# Side-Chain Swaps in a Minibinder Designed Against a Tail Terminator

The target was the tail terminator from Eubacteriales.

Target sequence: MAVQELLEGTAQSVRGVFGEGTAVYLGREEQGVKRPCVFLEARVANRRPLPFGREELTLTVTANYLSRDNEELRETLERLTRALSVVELPDGTLLRGTQLAGENGQEQTEVSARYAVVLSQSEAPGEPMDSILQELVLGAG

Starting minibinder sequence: MEFVKEYEDEKGLAGYVIVYKNGKYEYFIFEVDGPSFLDDYPFDIETEEEAEKLAEEALEEFLKKL

This is the structural model for those sequences.
């Protein structure tokens, strides 16, 4: 579950940088949101097959910091960028973020980063039934 | 774990990252066009200055092999 693991690792990094006073939400939740907070979203931006049943996934994380009020956002941009620069997954794996891009809005700071991972066949979305289907097709051909 | 710094060599081929974890520093060498996974270097380092020096030396050696 590369996306979920990345979200969890990113949340941990954000909590480490911002501390207890800042809530961290995975995904956009509308009710009960407390400020200041960080919303984290992640998605698969690209998927490329590699030899030997491997696969390269490019994942994008977008973090949105919502300030309480007229809070100074300059330091927030730098802090959020640092939080996405290296992320530790739950299994202890470290990932370096690339293409870091950030922007301050009126009461919001957004930073995005990309993470490229290579998955083996045992970790990629695939089914043992694929080999059975491939065998049947070859036999028919 | 906290990101400390990153340096990319002048040719844009490789670089190093330094992190702070459990009261110690660690550094990693990365290839610019490589995957995001950071291969560990097994040393826990006491200071940022020492980590920078070791990372710079390791990067120099890595670049010689490219």
């Amino acid at each position: 579950m590369a996306v979920q693991e990345l979200l969890e690792g990113t949340a941990q990094s954000v909590r480490g940088v911002f501390g207890e006073g800042t809530a961290v939400y995975l995904g956009r939740e509308e009710q009960g949101v407390k400020r200041p907070c960080v919303f984290l979203e992640a998605r698969v931006a690209n998927r490329r097959p590699l030899p030997f049943g491997r696969e390269e996934l490019t994942l994008t994380v977008t973090a949105n910091y919502l300030s309480r009020d007229n809070e100074e956002l300059r330091e927030t941009l730098e802090r959020l960028t640092r939080a996405l620069s290296v992320v530790e997954l739950p299994d202890g794996t470290l990932l370096r973020g690339t293409q870091l891009a950030g922007e301050n809005g009126q009461e919001q700071t957004e930073v995005s980063a990309r993470y490229a991972v290579v998955l083996s066949q045992s970790e990629a979305p695939g089914e043992p039934m694929d080999s059975i289907l491939q065998e049947l097709v070859l036999g028919a051909g | 774990m906290e990101f400390v710094k990153e340096y990319e060599d002048e040719k844009g081929l490789a670089g190093y990252v330094i992190v702070y974890k459990n009261g110690k520093y660690e550094y990693f060498i990365f290839e610019v066009d490589g995957p995001s996974f950071l291969d560990d270097y097994p040393f826990d380092i006491e200071t940022e200055e020492e980590a920078e020096k070791l990372a710079e030396e390791a990067l120099e050696e890595f670049l010689k092999k490219l």

All structures and effects on binding were computed, reflecting how a model judged the interface, and none was measured.

## 1. Met1 to Asn, Val4 to Gln and Phe37 to Val

The first trial swapped Met1 to Asn, Val4 to Gln and Phe37 to Val in the template (the best binder so far), and the computed verdict was strongly detrimental. Met1 had rested against the target's Val86, Val87 and Leu94, the binder's Val4 had hydrogen-bonded through its backbone to target Arg82, and Phe37 had touched target Thr93. The variant could not be placed reliably, so no individual swap could be blamed.

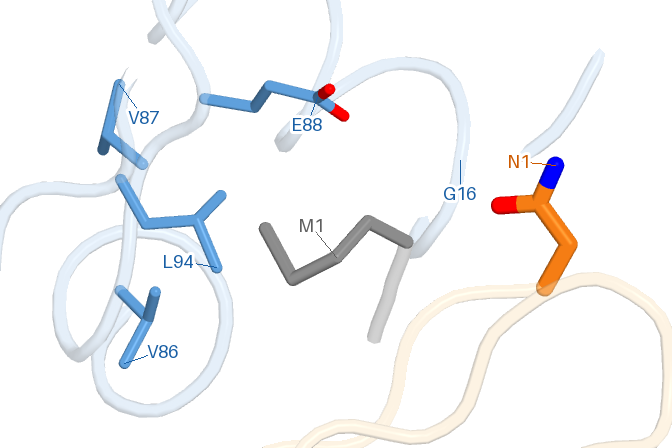
Met1 to Asn, overlaid on the template's pose near target Val86, Val87 and Leu94, with the old side chain gray, the new one orange and target residues blue. Only one of the repeated predictions is pictured each time, with dashes for its possible hydrogen bonds; the discussion ignores those that don't recur across predictions.

## 2. Phe37 to Gln

For the Phe37 to Gln variant, the predicted strength of binding grew. This loop residue gave up its contact with the target's Thr93, settled against Leu95 and Val117, and hydrogen-bonded to the backbone of Val118. Glutamine probably suited the site because its methylene groups can lie against nonpolar residues while its amide reaches an exposed strand backbone. The variant became the template.

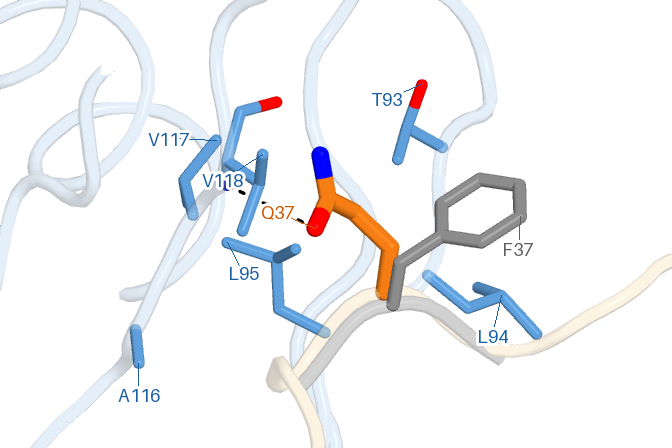
Phe37 to Gln, with target Thr93, Leu95, Val117 and Val118.

## 3. Phe28 to Leu, Phe30 to Trp and Pro35 to Tyr

The variant combining Phe28 to Leu, Phe30 to Trp and Pro35 to Tyr showed greatly reduced predicted binding. On the binder's third strand, Leu28 still met target Leu94, and Trp30 added target Thr98 to its Arg96 contact. In the loop, Tyr35 extended beyond the target's Val118 to Ala116, Val117 and Glu56, hydrogen-bonding to the last.

However, the binder shifted, and its Phe3 lost a backbone hydrogen bond to target Arg82 along with contacts to Ser85 and Val86. The local gains may have come at the cost of the overall fit, and the swaps were discarded.

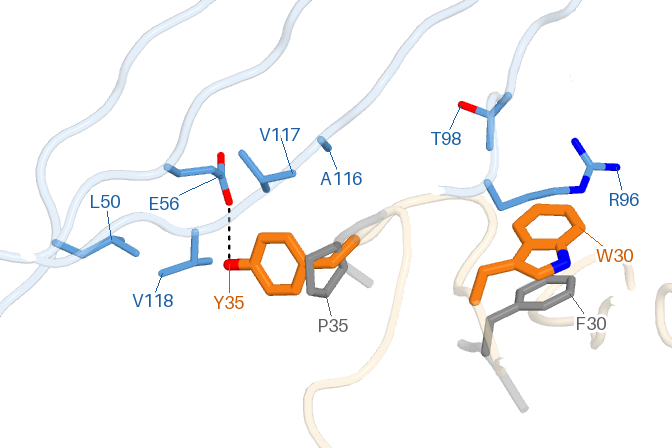
Pro35 to Tyr and Phe30 to Trp, with target Glu56, Arg96, Thr98 and Ala116 to Val118.

## 4. Met1 to Trp

In the modelled complex, the Met1 to Trp variant bound far less favorably than the template. Tryptophan retained contacts with the target's Val86, Glu88 and Leu94 but not Val87, and the binder's Phe3 lost its backbone hydrogen bond to Arg82. A rigid indole may have fitted this patch less readily than flexible methionine, disturbing the adjoining strand. Met1 was kept.

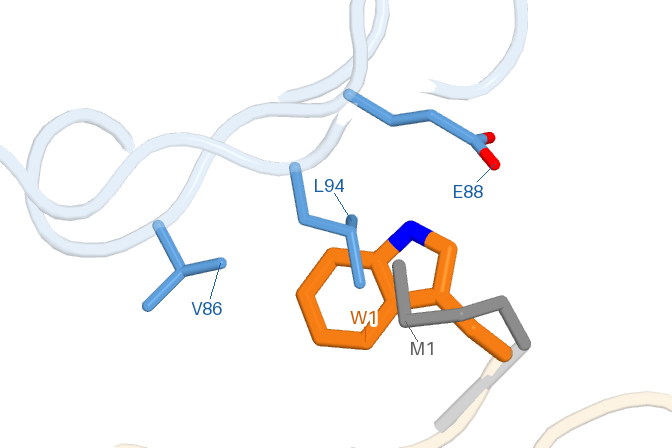
Met1 to Trp, with the template overlaid on the new pose, beside target Val86, Glu88 and Leu94.

## 5. Glu2 to Phe

According to the structural model, swapping Glu2 to Phe sharply decreased binding. This first-strand position exchanged a salt bridge with the target's Arg82 for contact with Gly16, in a target helix. The binder also moved, and its Phe3 no longer lay against Arg82. That displacement may have mattered, although the contacts did not establish the cause. The template was unchanged.

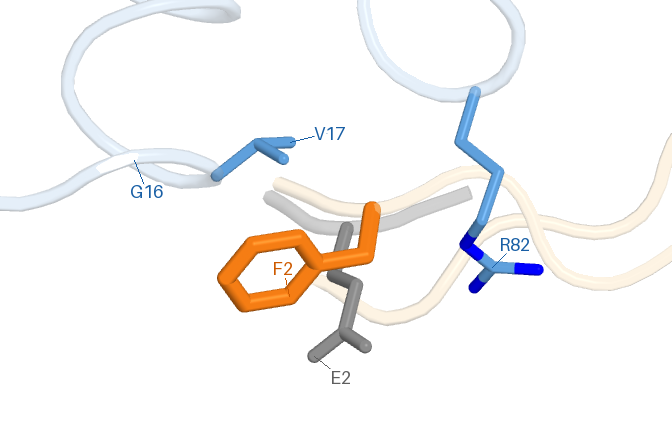
Glu2 to Phe, with target Gly16, Val17 and Arg82.

## 6. Phe30 to Ser, Ser36 to Arg and Leu38 to Phe

With Phe30 to Ser, Ser36 to Arg and Leu38 to Phe, the binder was predicted to hold the target much less firmly. In the template, Phe30 lay against target Arg96, while Ser36 paired its backbone with target Arg96 and Ala116, and Leu38 did so with Leu94. The variant had no dependable placement. Larger side chains may have crowded this closely fitted loop, but their effect was inseparable from the loss of the Phe30 ring. None of the swaps was retained.

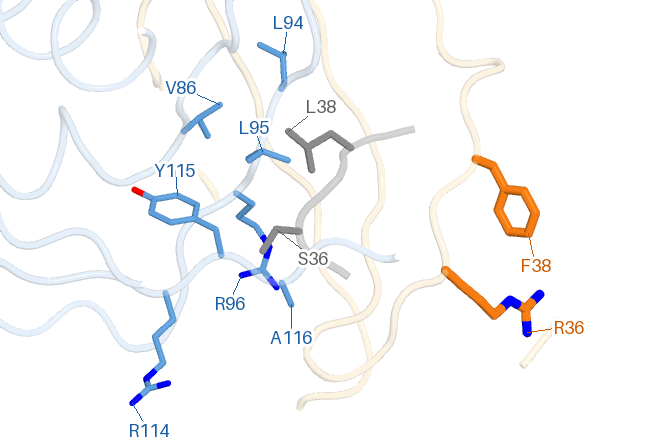
Ser36 to Arg and Leu38 to Phe, overlaid on the template's pose near target Leu94, Arg96 and Ala116.

## 7. Lys21 to Ala

The computed verdict on Lys21 to Ala was that it was inconsequential. Lysine, on the binder's second strand, had formed a salt bridge with the target's Glu88, whereas alanine made no lasting contact. The ion pair apparently contributed little, as is common when water competes for both charges. The template kept Lys21.

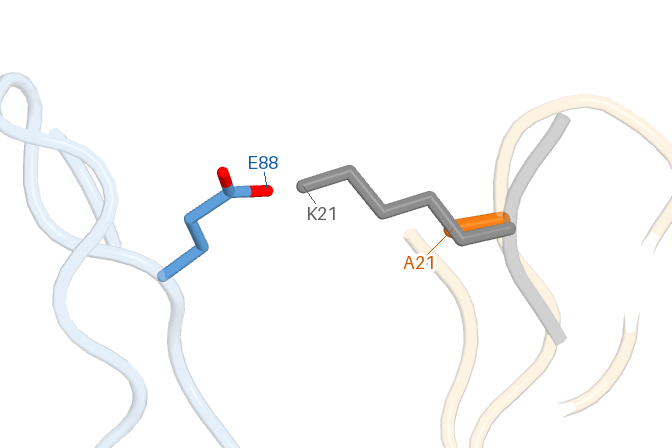
Lys21 to Ala, with target Glu88.

## 8. Val4 to Met

For the Val4 to Met variant, the predicted strength of binding persisted at about the same level. Valine only grazed the target's Arg82 in this template, and the longer methionine found no consistent partner. The side chain seemed peripheral to the interface, and Val4 stayed.

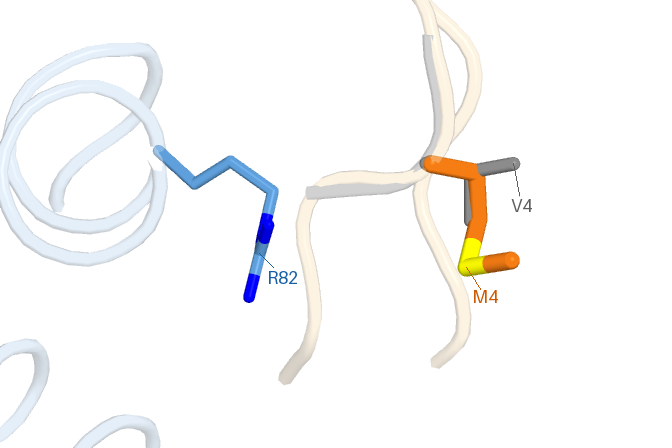
Val4 to Met, with target Arg82.

## 9. Val19 to Ile, Ser36 to Asp and Leu38 to Asp

The variant carrying Val19 to Ile, Ser36 to Asp and Leu38 to Asp showed much weaker predicted binding. Val19 had only brushed the target's Val86 and Leu94, whereas Ser36 and Leu38 had been closely engaged. The model found no trustworthy arrangement for the complex. Burying carboxylates beside the target's Leu94, Leu95 and Ala116 would plausibly be costly, even with Arg96 nearby, but no swap was isolated. All were dropped.

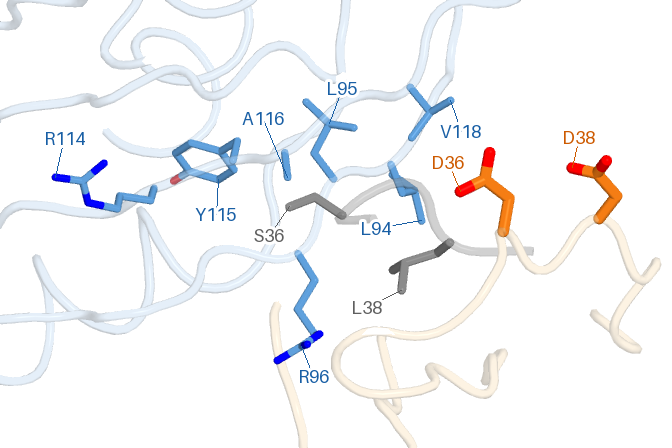
Ser36 to Asp and Leu38 to Asp, overlaid on the template's pose near target Leu94, Leu95, Arg96 and Ala116.

## 10. Phe3 to Tyr

In the modelled complex, the Phe3 to Tyr variant bound about as favorably as the template. Tyrosine preserved both the backbone hydrogen bond to target Arg82 and the packing against Arg82, Ser85 and Val86. The shared ring appeared to do the work, and the hydroxyl found no evident partner. Phe3 remained.

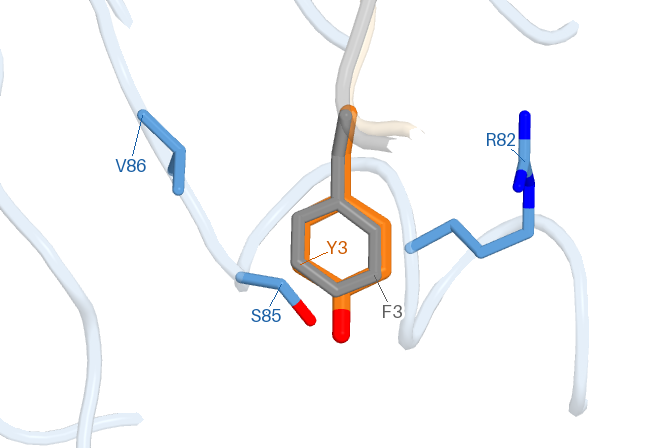
Phe3 to Tyr, with target Arg82, Ser85 and Val86.

## 11. Phe3 to Asn, Phe30 to Glu and Glu31 to Met

According to the model, swapping Phe3 to Asn, Phe30 to Glu and Glu31 to Met greatly decreased binding. The variant lacked both the ring beside target Arg82 and the ring against target Arg96, a residue that Glu31 had only skimmed. Losing these aromatic surfaces was a plausible cause, but the binder's position was too uncertain to confirm it. The template stood.

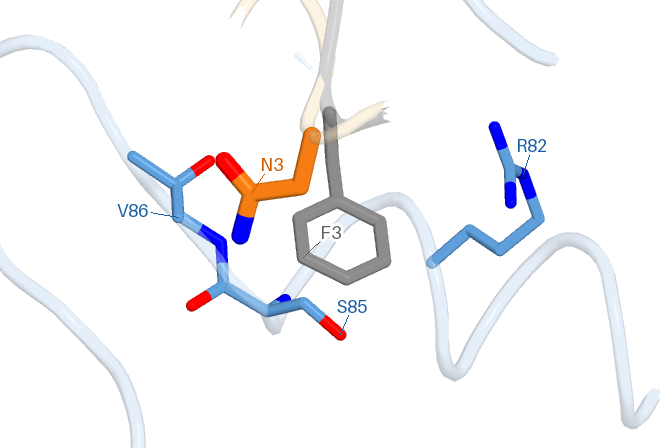
Phe3 to Asn, overlaid on the template's pose near target Arg82, Ser85 and Val86.

## 12. Ser36 to Gly

With Ser36 to Gly, the binder was expected to hold the target far less firmly. Serine had nestled against the target's Leu95, Arg96, Tyr115 and Ala116, and both its hydroxyl and its backbone had hydrogen-bonded to the main chain of Arg96 and Ala116. Glycine preserved only the backbone pairing with Arg96. Elsewhere, the binder's Pro35 left target Val118, and Phe3 lost its hydrogen bond to Arg82.

Serine therefore seemed to anchor the loop, being small enough to fit yet able to link two target strands. It was retained.

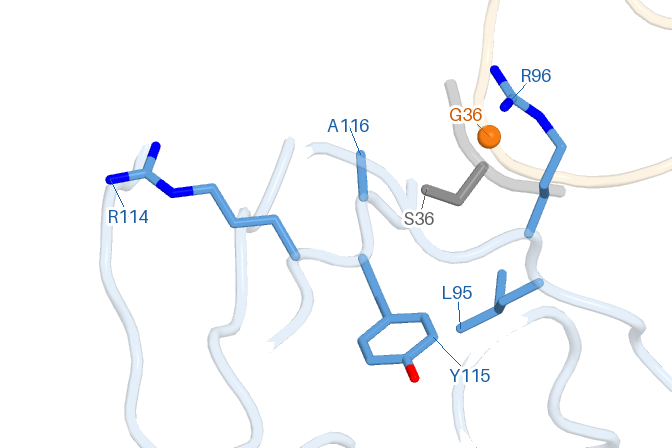
Ser36 to Gly, with target Leu95, Arg96, Tyr115 and Ala116.

## 13. Phe3 to Lys

Phe3 to Lys received a strongly detrimental computed verdict. Lysine touched only the target's Val86, losing Ser85 and all contact with Arg82, while the binder's Gln37 came away from target Val117 and Val118. Given that tyrosine was tolerated, the site probably favored a ring, and a positive charge beside Arg82 may have added repulsion. The swap was not adopted.

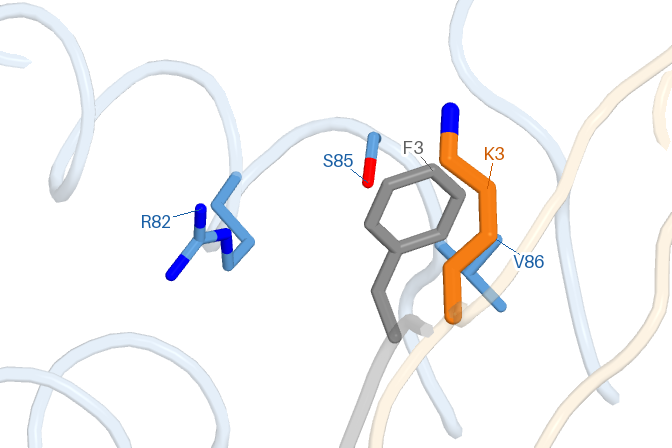
Phe3 to Lys, with target Arg82, Ser85 and Val86.

## 14. Glu31 to Asp

For the Glu31 to Asp variant, predicted binding strength held roughly steady. Either acid at this third-strand position made only glancing contact with the target's Arg96, so shortening the side chain presumably cost little. Glu31 was kept.

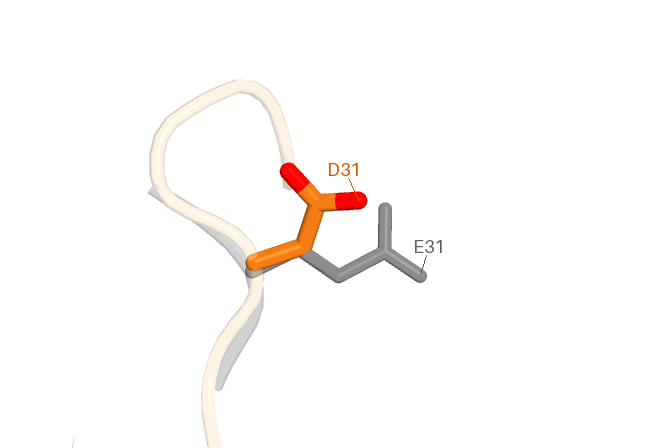
Glu31 to Asp, with no target residue near enough to be drawn.

## 15. Phe30 to Tyr

The Phe30 to Tyr variant showed essentially unchanged predicted binding. Both rings lay against the target's Arg96, consistent with the tendency of aromatic faces to associate with arginine. The hydroxyl added no contact, and the template kept Phe30.

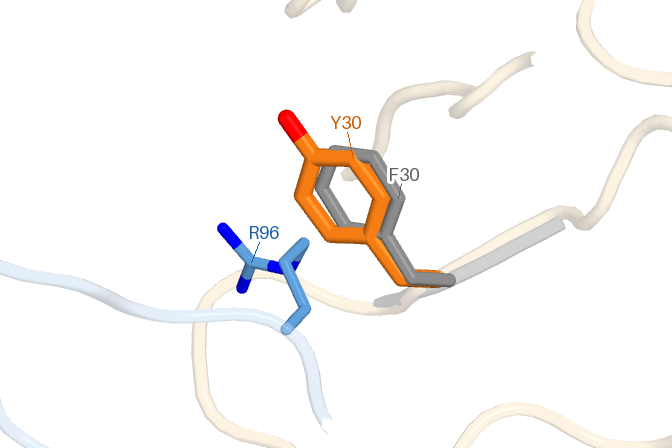
Phe30 to Tyr, with target Arg96.

## 16. Glu2 to Arg

In the modelled complex, the Glu2 to Arg variant bound about as well as the template. The salt bridge to target Arg82 disappeared, and the new arginine made no stable contact. The bridge thus appeared dispensable, so its loss alone was unlikely to explain trial 5. The swap was not carried forward.

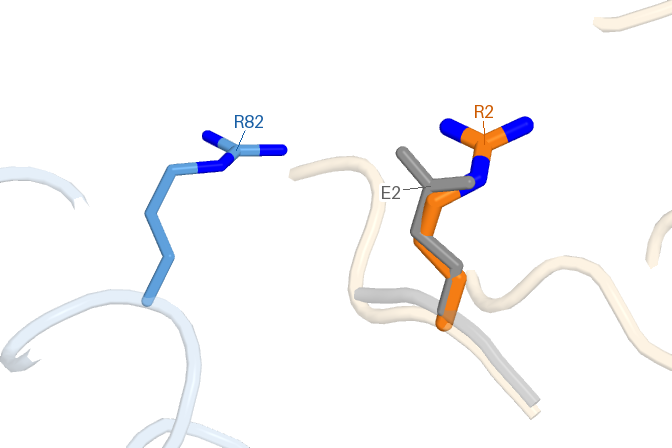
Glu2 to Arg, with target Arg82.

## 17. Glu2 to Phe, Phe43 to Lys and Leu54 to Glu

According to the structural model, combining Glu2 to Phe, Phe43 to Lys and Leu54 to Glu increased binding. Phe2 again traded the salt bridge with target Arg82 for contact with Gly16. Neither position 43, in a binder loop, nor position 54, in its helix, engaged the target steadily before or after.

Since Glu2 to Phe alone had been strongly unfavorable, one or both companion swaps apparently changed its effect, perhaps through the binder's own fold. The contacts did not explain how. The three swaps entered the template together.

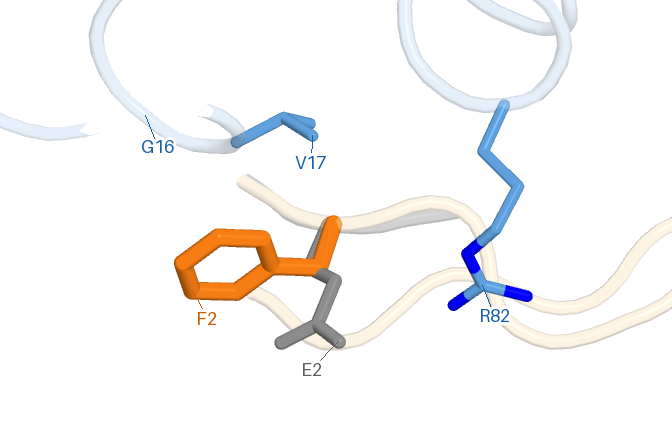
Glu2 to Phe, with target Gly16, Val17 and Arg82.

## The resulting design

The best design came from trial 17 and carried Glu2 to Phe, Phe37 to Gln, Phe43 to Lys and Leu54 to Glu. Its interface was modelled with confidence, and it was predicted to bind far better than the starting design.

Final sequence: MFFVKEYEDEKGLAGYVIVYKNGKYEYFIFEVDGPSQLDDYPKDIETEEEAEKEAEEALEEFLKKL

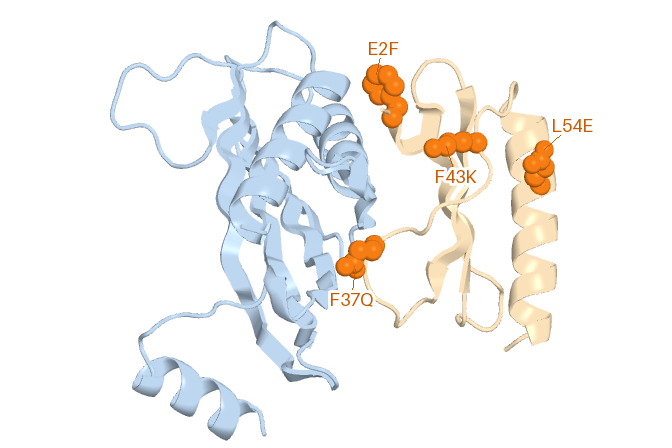
The whole final complex, with the target pale blue, the binder pale orange and the side chains that differ from the start as orange spheres.

## What the target wanted from a binder

The predictions favored a binder loop fitted closely against the target strands spanning Thr93 to Arg96 and Tyr115 to Val118. Binder position 36 was best served by serine, with its small hydrogen-bonding side chain, and position 37 by glutamine, which reached the target's backbone. Leu38 supplied nonpolar packing and backbone pairing with target Leu94, although it was never swapped alone.

They also favored Phe or Tyr at binder position 3, against target Arg82, Ser85 and Val86, and at position 30, against Arg96. Flexible methionine was preferred to tryptophan at position 1, beside target Val86 and Leu94. The salt bridges from binder positions 2 and 21 were each dispensable, while that from Glu6 to target Arg96 went untested.

The models disfavored glycine at 36, lysine at 3, and combinations that put bulky or charged residues at 36 and 38. Phenylalanine at 2 was favored only alongside Lys43 and Glu54, and added contacts were no advantage in variants that loosened the hold of the binder's Phe3 on the target.